User: The target is a PIN domain-containing protein from Pseudomonadota.

Target sequence: MKGYLLDTNYLIYLADPNANPTKKAEVLQDLALKLEDPETLLFLTPLIRYEVLRGVEWDNIEKLNTLKSALKAFQTIDINDDIADLARNLFRLDKANQKNGSKKVIEKYQFDMFHFATAKENDLEILSKDRDMTAIENLFKKI

Starting minibinder: NIIPILIFLAEILLPFLPESDDSEKARRDRAQLEKLLRQLQAIEESSNDDGDDPKDEEEYQKLRKEFIRFIRRLVKQ

Predicted starting complex, target first:
Amino acid sequence: MKGYLLDTNYLIYLADPNANPTKKAEVLQDLALKLEDPETLLFLTPLIRYEVLRGVEWDNIEKLNTLKSALKAFQTIDINDDIADLARNLFRLDKANQKNGSKKVIEKYQFDMFHFATAKENDLEILSKDRDMTAIENLFKKI
Amino acid sequence: NIIPILIFLAEILLPFLPESDDSEKARRDRAQLEKLLRQLQAIEESSNDDGDDPKDEEEYQKLRKEFIRFIRRLVKQ
């Protein structure tokens, strides 16, 4: 049994009808390959759902409903205390490693720490497009 | 059971395909996708309460393999 956590960009390329068609085709091919195994499990979290949906313009109800329907196809893993504790330690270690005061662009990175922690606590592989988890992976190795 | 995921994939593939009047290949691909979507929906509806009919399971596995091969052909090069 192989479990995957679909991150925000992967889901957007997959489900958004206006997404870049080359990227959408790459994601579709990757997903189809994984679905050849009938025991494949695909998950998201409420935080991933929030991240996907918050980008829709306020008055674009059609796009919002399209993306909401797409997300229903996947199972949801709740974010529990163990996931939050791991994400917190990743954040605290990263902050401790920054020398001259950190940049203010930590918010997106914090979301990625939660996605990483969810995957580690649930033994999942993250499916991502245009995202690099290497820095967070390196932090995890030092915990 | 990945039937809901396969139905979702069929639904997002419809607008991804070229229009039916762009070519004979586009026409055939759309027709096949629509056929596969209808078959998936029918299996999902028939599996509601009667449970584990072995014939339904065999039909499901055949359709699943056919659909995944179709998707891979469609998006590959």
């Amino acid at each position: 049994m192989k479990g995957y956590l679909l991150d925000t960009n992967y889901l957007i390329y997959l489900a958004d009808p206006n997404a870049n068609p080359t990227k959408k085709a790459e994601v579709l091919q990757d997903l189809a390959l994984k679905l050849e195994d009938p025991e494949t499990l695909l998950f998201l979290t409420p935080l991933i759902r929030y991240e996907v949906l918050r980008g829709v313009e306020w008055d674009n109800i059609e796009k919002l409903n399209t993306l909401k329907s797409a997300l229903k196809a996947f199972q949801t893993i709740d974010i529990n205390d163990d996931i939050a504790d791991l994400a917190r330690n990743l954040f605290r270690l990263d902050k401790a490693n920054q020398k001259n005061g950190s940049k203010k662009v930590i918010e997106k990175y914090q979301f990625d720490m939660f996605h990483f922690a969810t995957a580690k606590e649930n033994d999942l592989e993250i499916l991502s497009k245009d995202r690099d988890m290497t820095a967070i992976e390196n932090l995890f190795k030092k915990i | 059971n990945i039937i809901p995921i396969l139905i979702f994939l069929a639904e997002i593939l419809l607008p991804f395909l070229p229009e039916s009047d762009d070519s004979e290949k586009a026409r055939r691909d759309r027709a096949q996708l629509e056929k596969l979507l209808r078959q998936l929906q029918a299996i999902e509806e028939s599996s509601n309460d009667d449970g584990d009919d072995p014939k339904d399971e065999e039909e499901y596995q055949k359709l699943r393999k056919e659909f995944i091969r179709f998707i891979r052909r469609l998006v590959k090069q």

All structures and binding outcomes here are predicted, not measured. What do the binder substitutions I12->V and R72->I do?

Model: The predicted effect is positive, and this mutant becomes the best design so far. In helix 1, I12 rests on target L14, whereas valine only grazes that area. In helix 3, isoleucine gives up arginine's salt bridge to target E36 but stays against A32 and L33. That nonpolar patch may suit it, though neither substitution is tested alone.

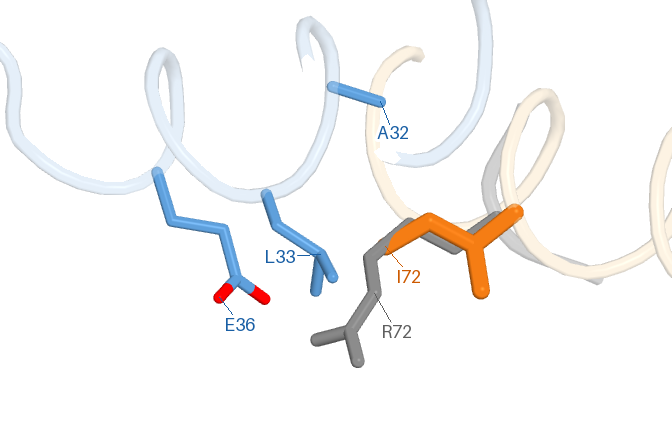
R72->I beside target A32, L33 and E36, with the old side chain gray, the new one orange and the target blue. In every panel, a dashed line is a polar contact in that particular model; the text follows the consensus of the predictions, so the two can differ.

User: What about adding P4->L, F8->L, F16->I and V75->G?

Model: This ranks better, and all four carry forward. L4 settles onto target A73, which proline only brushed. L8 keeps target A70 and F74, and I16 keeps K24 and A25, both covering less than phenylalanine did. G75 loses most of valine's contact. Binder L9 moves off target L31 and joins V12 and L13 against target L28, so smaller side chains may let helix 1 seat differently.

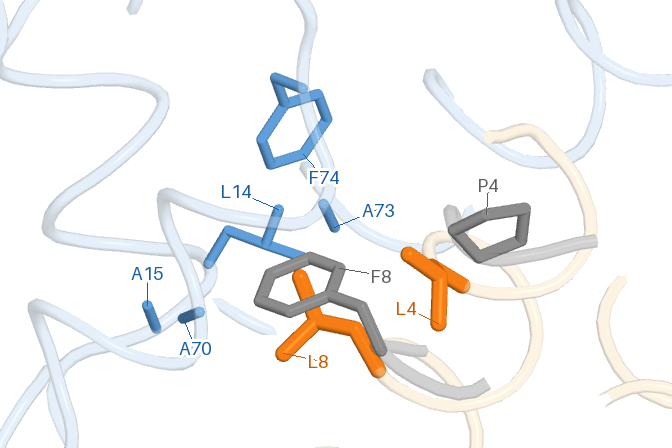
F8->L and P4->L near target L14, A15, A70, A73 and F74.

User: And I5->M, R64->L, I68->E and I71->D?

Model: They are predicted to be very harmful and are dropped. No reliable pose emerges. Previously, I5 lay against target L42, A73 and F74, R64 hydrogen-bonded to the backbone of target L35 and E36, and I68 and I71 covered target A32. Putting acids on that nonpolar surface, near target E36, is one plausible cause.

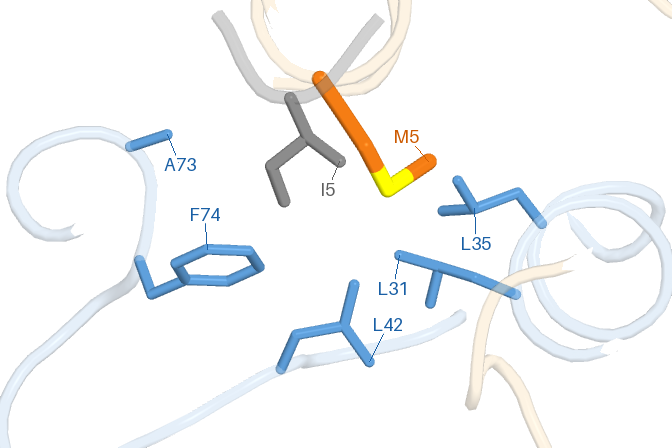
I5->M laid onto the earlier design's pose, near target L42, A73 and F74.

User: How does Q61->M, R64->M, I72->P and G75->A compare with the best design so far?

Model: It is a far poorer predicted binder. Neither methionine holds a steady contact, so R64's hydrogen bonds disappear. P72 retains only target A32, which binder I68 leaves, and A75 merely skims the target. Proline may also distort helix 3.

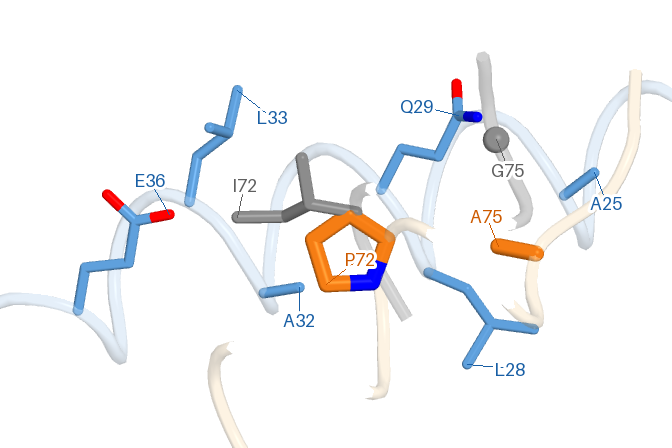
I72->P and G75->A facing target A25, L28, A32, L33 and E36.

User: What happens with I5->V, L6->M, L9->Q and L13->A?

Model: The ranking hardly moves, so they are not kept. V5 preserves isoleucine's contacts and adds target L31, while M6, like leucine, just brushes target L35. Q9 stays on target L28, hydrogen-bonds to its backbone and reaches L31. A13 largely lets go of target L28, so gains and losses may cancel.

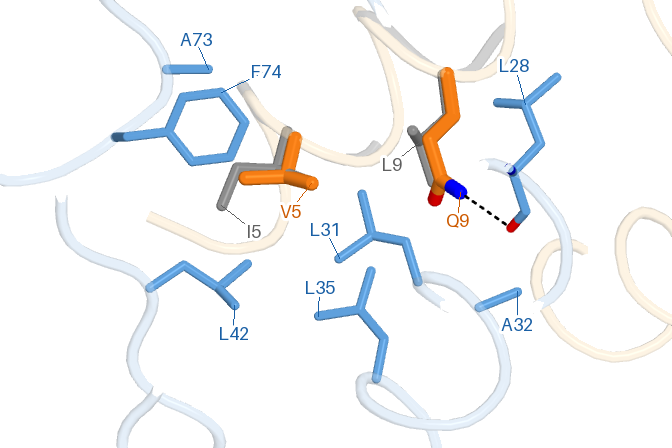
I5->V and L9->Q among target L28, L31, L42, A73 and F74.

User: Do D56->S and K62->R matter?

Model: They are predicted to be harmless but bring no gain, and are left out. Neither helix 3 position steadily touches the target before or after.

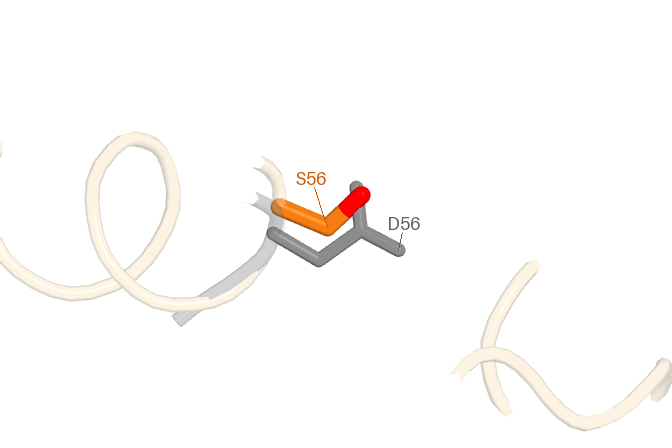
D56->S, with no target residue close enough to draw.

User: What of L4->R, V12->T, L13->P and I71->L?

Model: That mutant ranks far worse. R4 still meets target A73, but T12 and P13 both leave target L28, with proline meeting target P17 instead. L71 stays on target A32 but loses the backbone hydrogen bond to Q29. A polar residue beside a proline could weaken both the nonpolar face and the shape of helix 1.

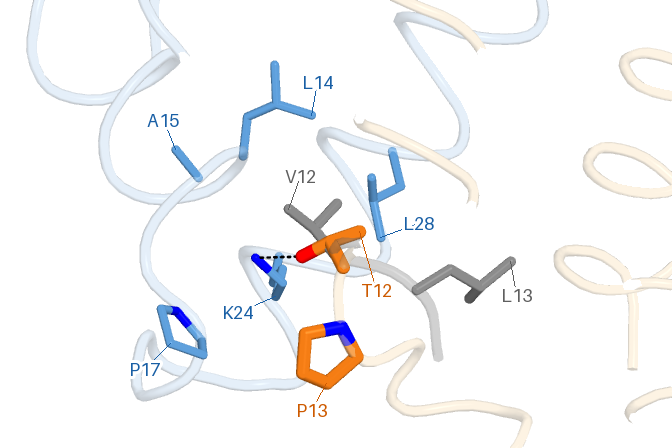
V12->T and L13->P near target L14, P17, K24 and L28.

User: Next, L9->T, V12->A, Q61->R and R64->E?

Model: These are computed to be strongly unfavorable. The smaller T9 and A12 still reach target L28, but binder I5 slips off target L42. R61 makes no lasting contact, and E64 loses arginine's hydrogen bonds and its contact with target P38. Glutamate may also be repelled by target E36.

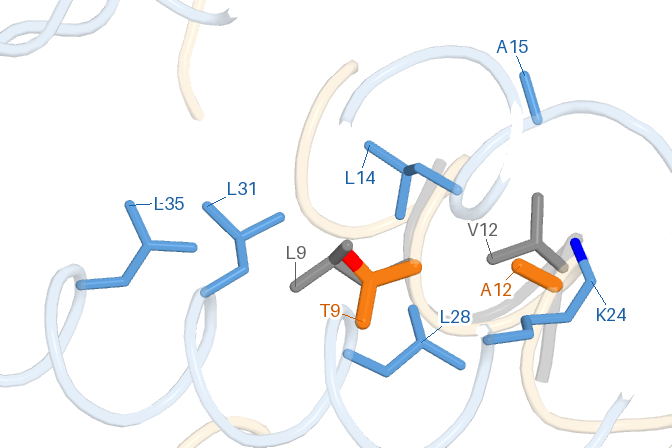
L9->T and V12->A near target L14, K24, L28 and L31.

User: How about I5->L with L9->P?

Model: The predicted effect is sharply negative, and the model cannot place the binder with confidence. I5's fit against target L42, A73 and F74 and L9's against L28 are both at stake. Proline lacks the backbone NH a helix needs, making it a likely culprit, though leucine may contribute.

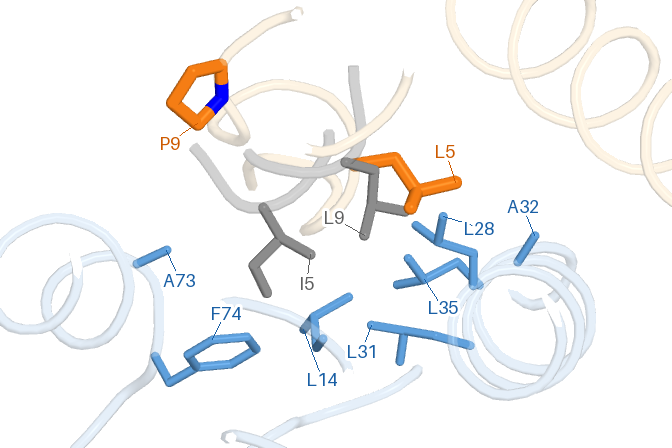
I5->L and L9->P laid onto the earlier design's pose, near target L28, L31, A73 and F74.

User: And L8->I alone?

Model: It ranks worse, so leucine stays. L8 lies against target A70 and F74, while isoleucine keeps only A70. The two are equal in size, which suggests that branching next to the backbone is the wrong shape for reaching F74.

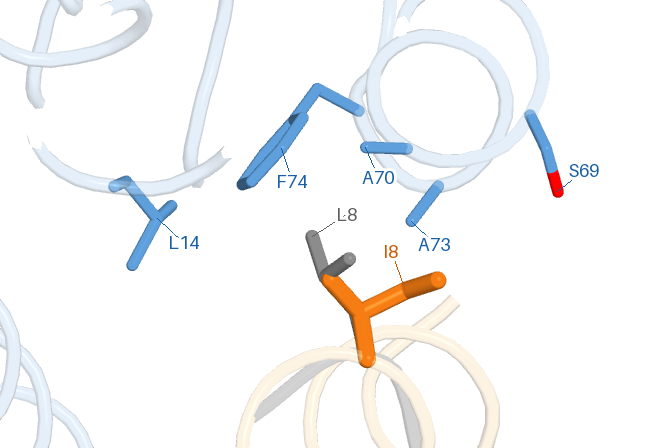
L8->I beside target A70, A73 and F74.

User: What do N1->V and I68->N do?

Model: The pair is predicted to be very harmful. At the binder's tip, either residue only grazes target A73 and Q75. N68 keeps target E36 but loses A32 and L35, and binder I72 also comes off A32. A polar amide on this hydrophobic patch is the likelier problem.

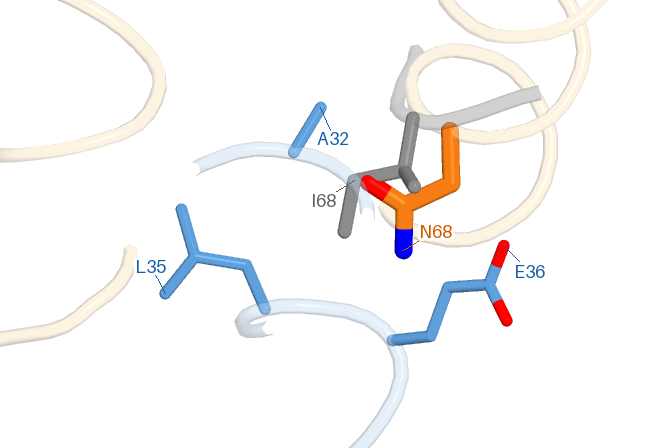
I68->N facing target A32, L35 and E36.

User: And L9->M alone?

Model: It gives a better predicted binder, now the best design so far. Where leucine rests only on target L28, methionine also reaches L31, A32 and L35, and binder I16 gains target P21. The long, flexible, nonpolar side chain appears to fill space along the target helix that leucine leaves open.

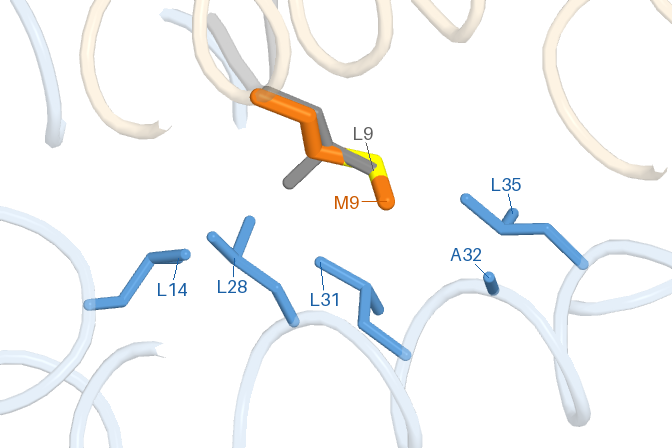
L9->M among target L28, L31, A32 and L35.

User: From there, what about I5->L, M9->S, L13->R and I71->M?

Model: The result is computed to be highly unfavorable. The pose shifts, L5, S9 and R13 hold no steady contact, and binder L8 leaves target A70 and F74. M71 touches target L28 and A32 but loses the backbone bond to Q29. Removing so much of helix 1's nonpolar face probably unseats it.

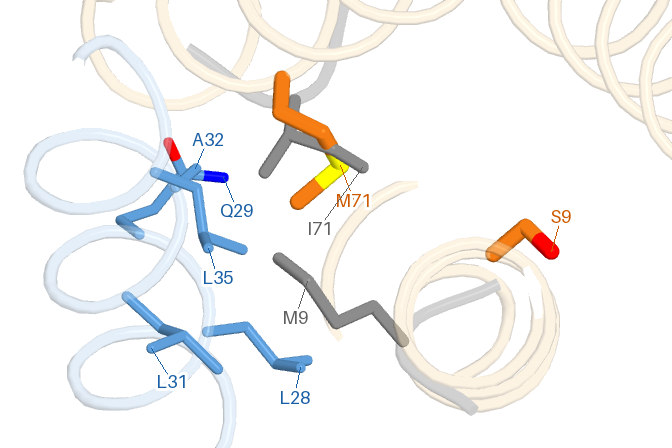
I71->M and M9->S near target L28, Q29, L31, A32 and L35.

User: Does Q61->D change anything?

Model: The predicted effect is neutral, and glutamine stays. Neither side chain makes steady contact from this spot in helix 3, so the added charge seems to matter little.

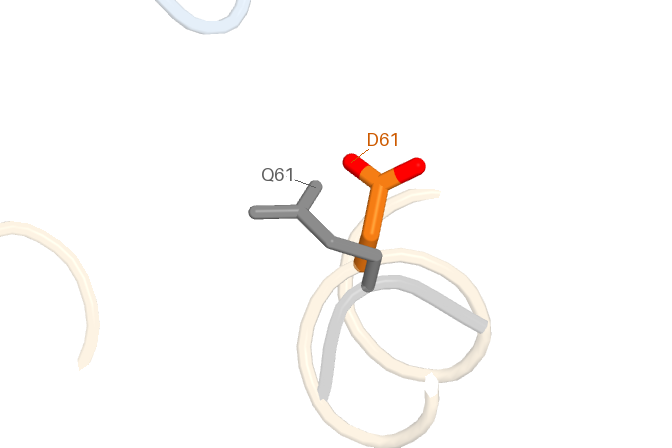
Q61->D, with no target residue near enough to show.

User: What about N1->S and I68->V?

Model: The mutant ranks about level and is not adopted. S1 gains a backbone hydrogen bond with target A73, which asparagine only skimmed. V68 keeps isoleucine's contacts with target A32, L35 and E36, suggesting that a smaller side chain serves here if it stays nonpolar.

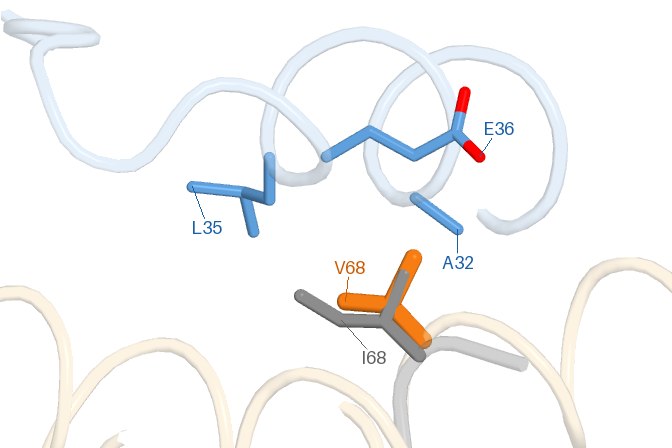
I68->V against target A32, L35 and E36.

User: And I2->M with I5->T?

Model: They are predicted to be harmless, without improving on the best design so far. M2 settles on target L35 and P38, where isoleucine had only glancing contact. T5 trades packing against target L42, A73 and F74 for a hydrogen bond to A73's backbone. The new contacts may offset the lost ones.

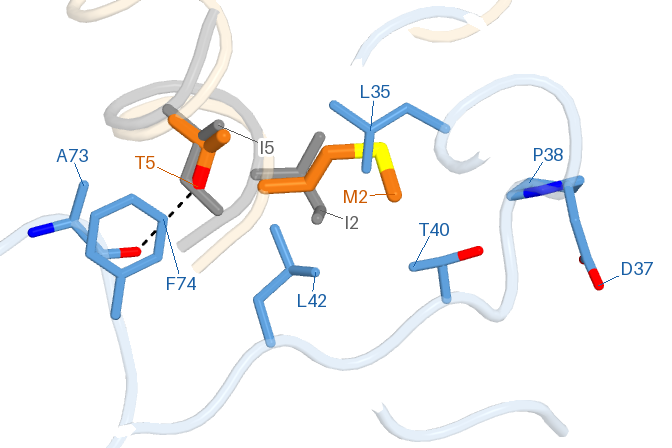
I5->T and I2->M near target L35, P38, L42, A73 and F74.

User: Which design is best overall, and what does this target want?

Model: The L9->M mutant, which also carries P4->L, F8->L, I12->V, F16->I, R72->I and V75->G. It ranks far better than the start, with a confidently predicted interface.

Final sequence: NIILILILMAEVLLPILPESDDSEKARRDRAQLEKLLRQLQAIEESSNDDGDDPKDEEEYQKLRKEFIRFIIRLGKQ

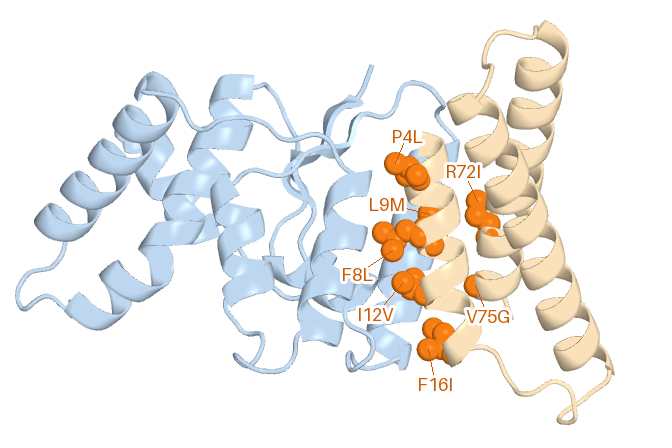
The final complex, with the target pale blue, the binder pale orange and side chains that differ from the start as orange spheres.

The predictions favor a mostly nonpolar surface built from helices 1 and 3. The clearest preferences are methionine at binder position 9, spanning target L28 to L35, and leucine over isoleucine at 8, reaching target F74. Binder L4 and I5 cover target A73, V12 and L13 cover L28, and I16 meets P21, K24 and A25. Position 5 tolerates valine or threonine, both branched like isoleucine, in combination with other changes.

On helix 3, the predictions favor isoleucine or valine at 68 and isoleucine at 71 and 72, around target A32, plus R64 bonding to the backbone of target L35. Positions 56, 61 and 62 appear to matter little.

Avoid proline within the contacting helices, polar or acidic residues at 68 and 71, loss of R64, and leucine or methionine at 5. Each appears only in much poorer predicted binders, though always alongside other substitutions, so the individual blame is inferred.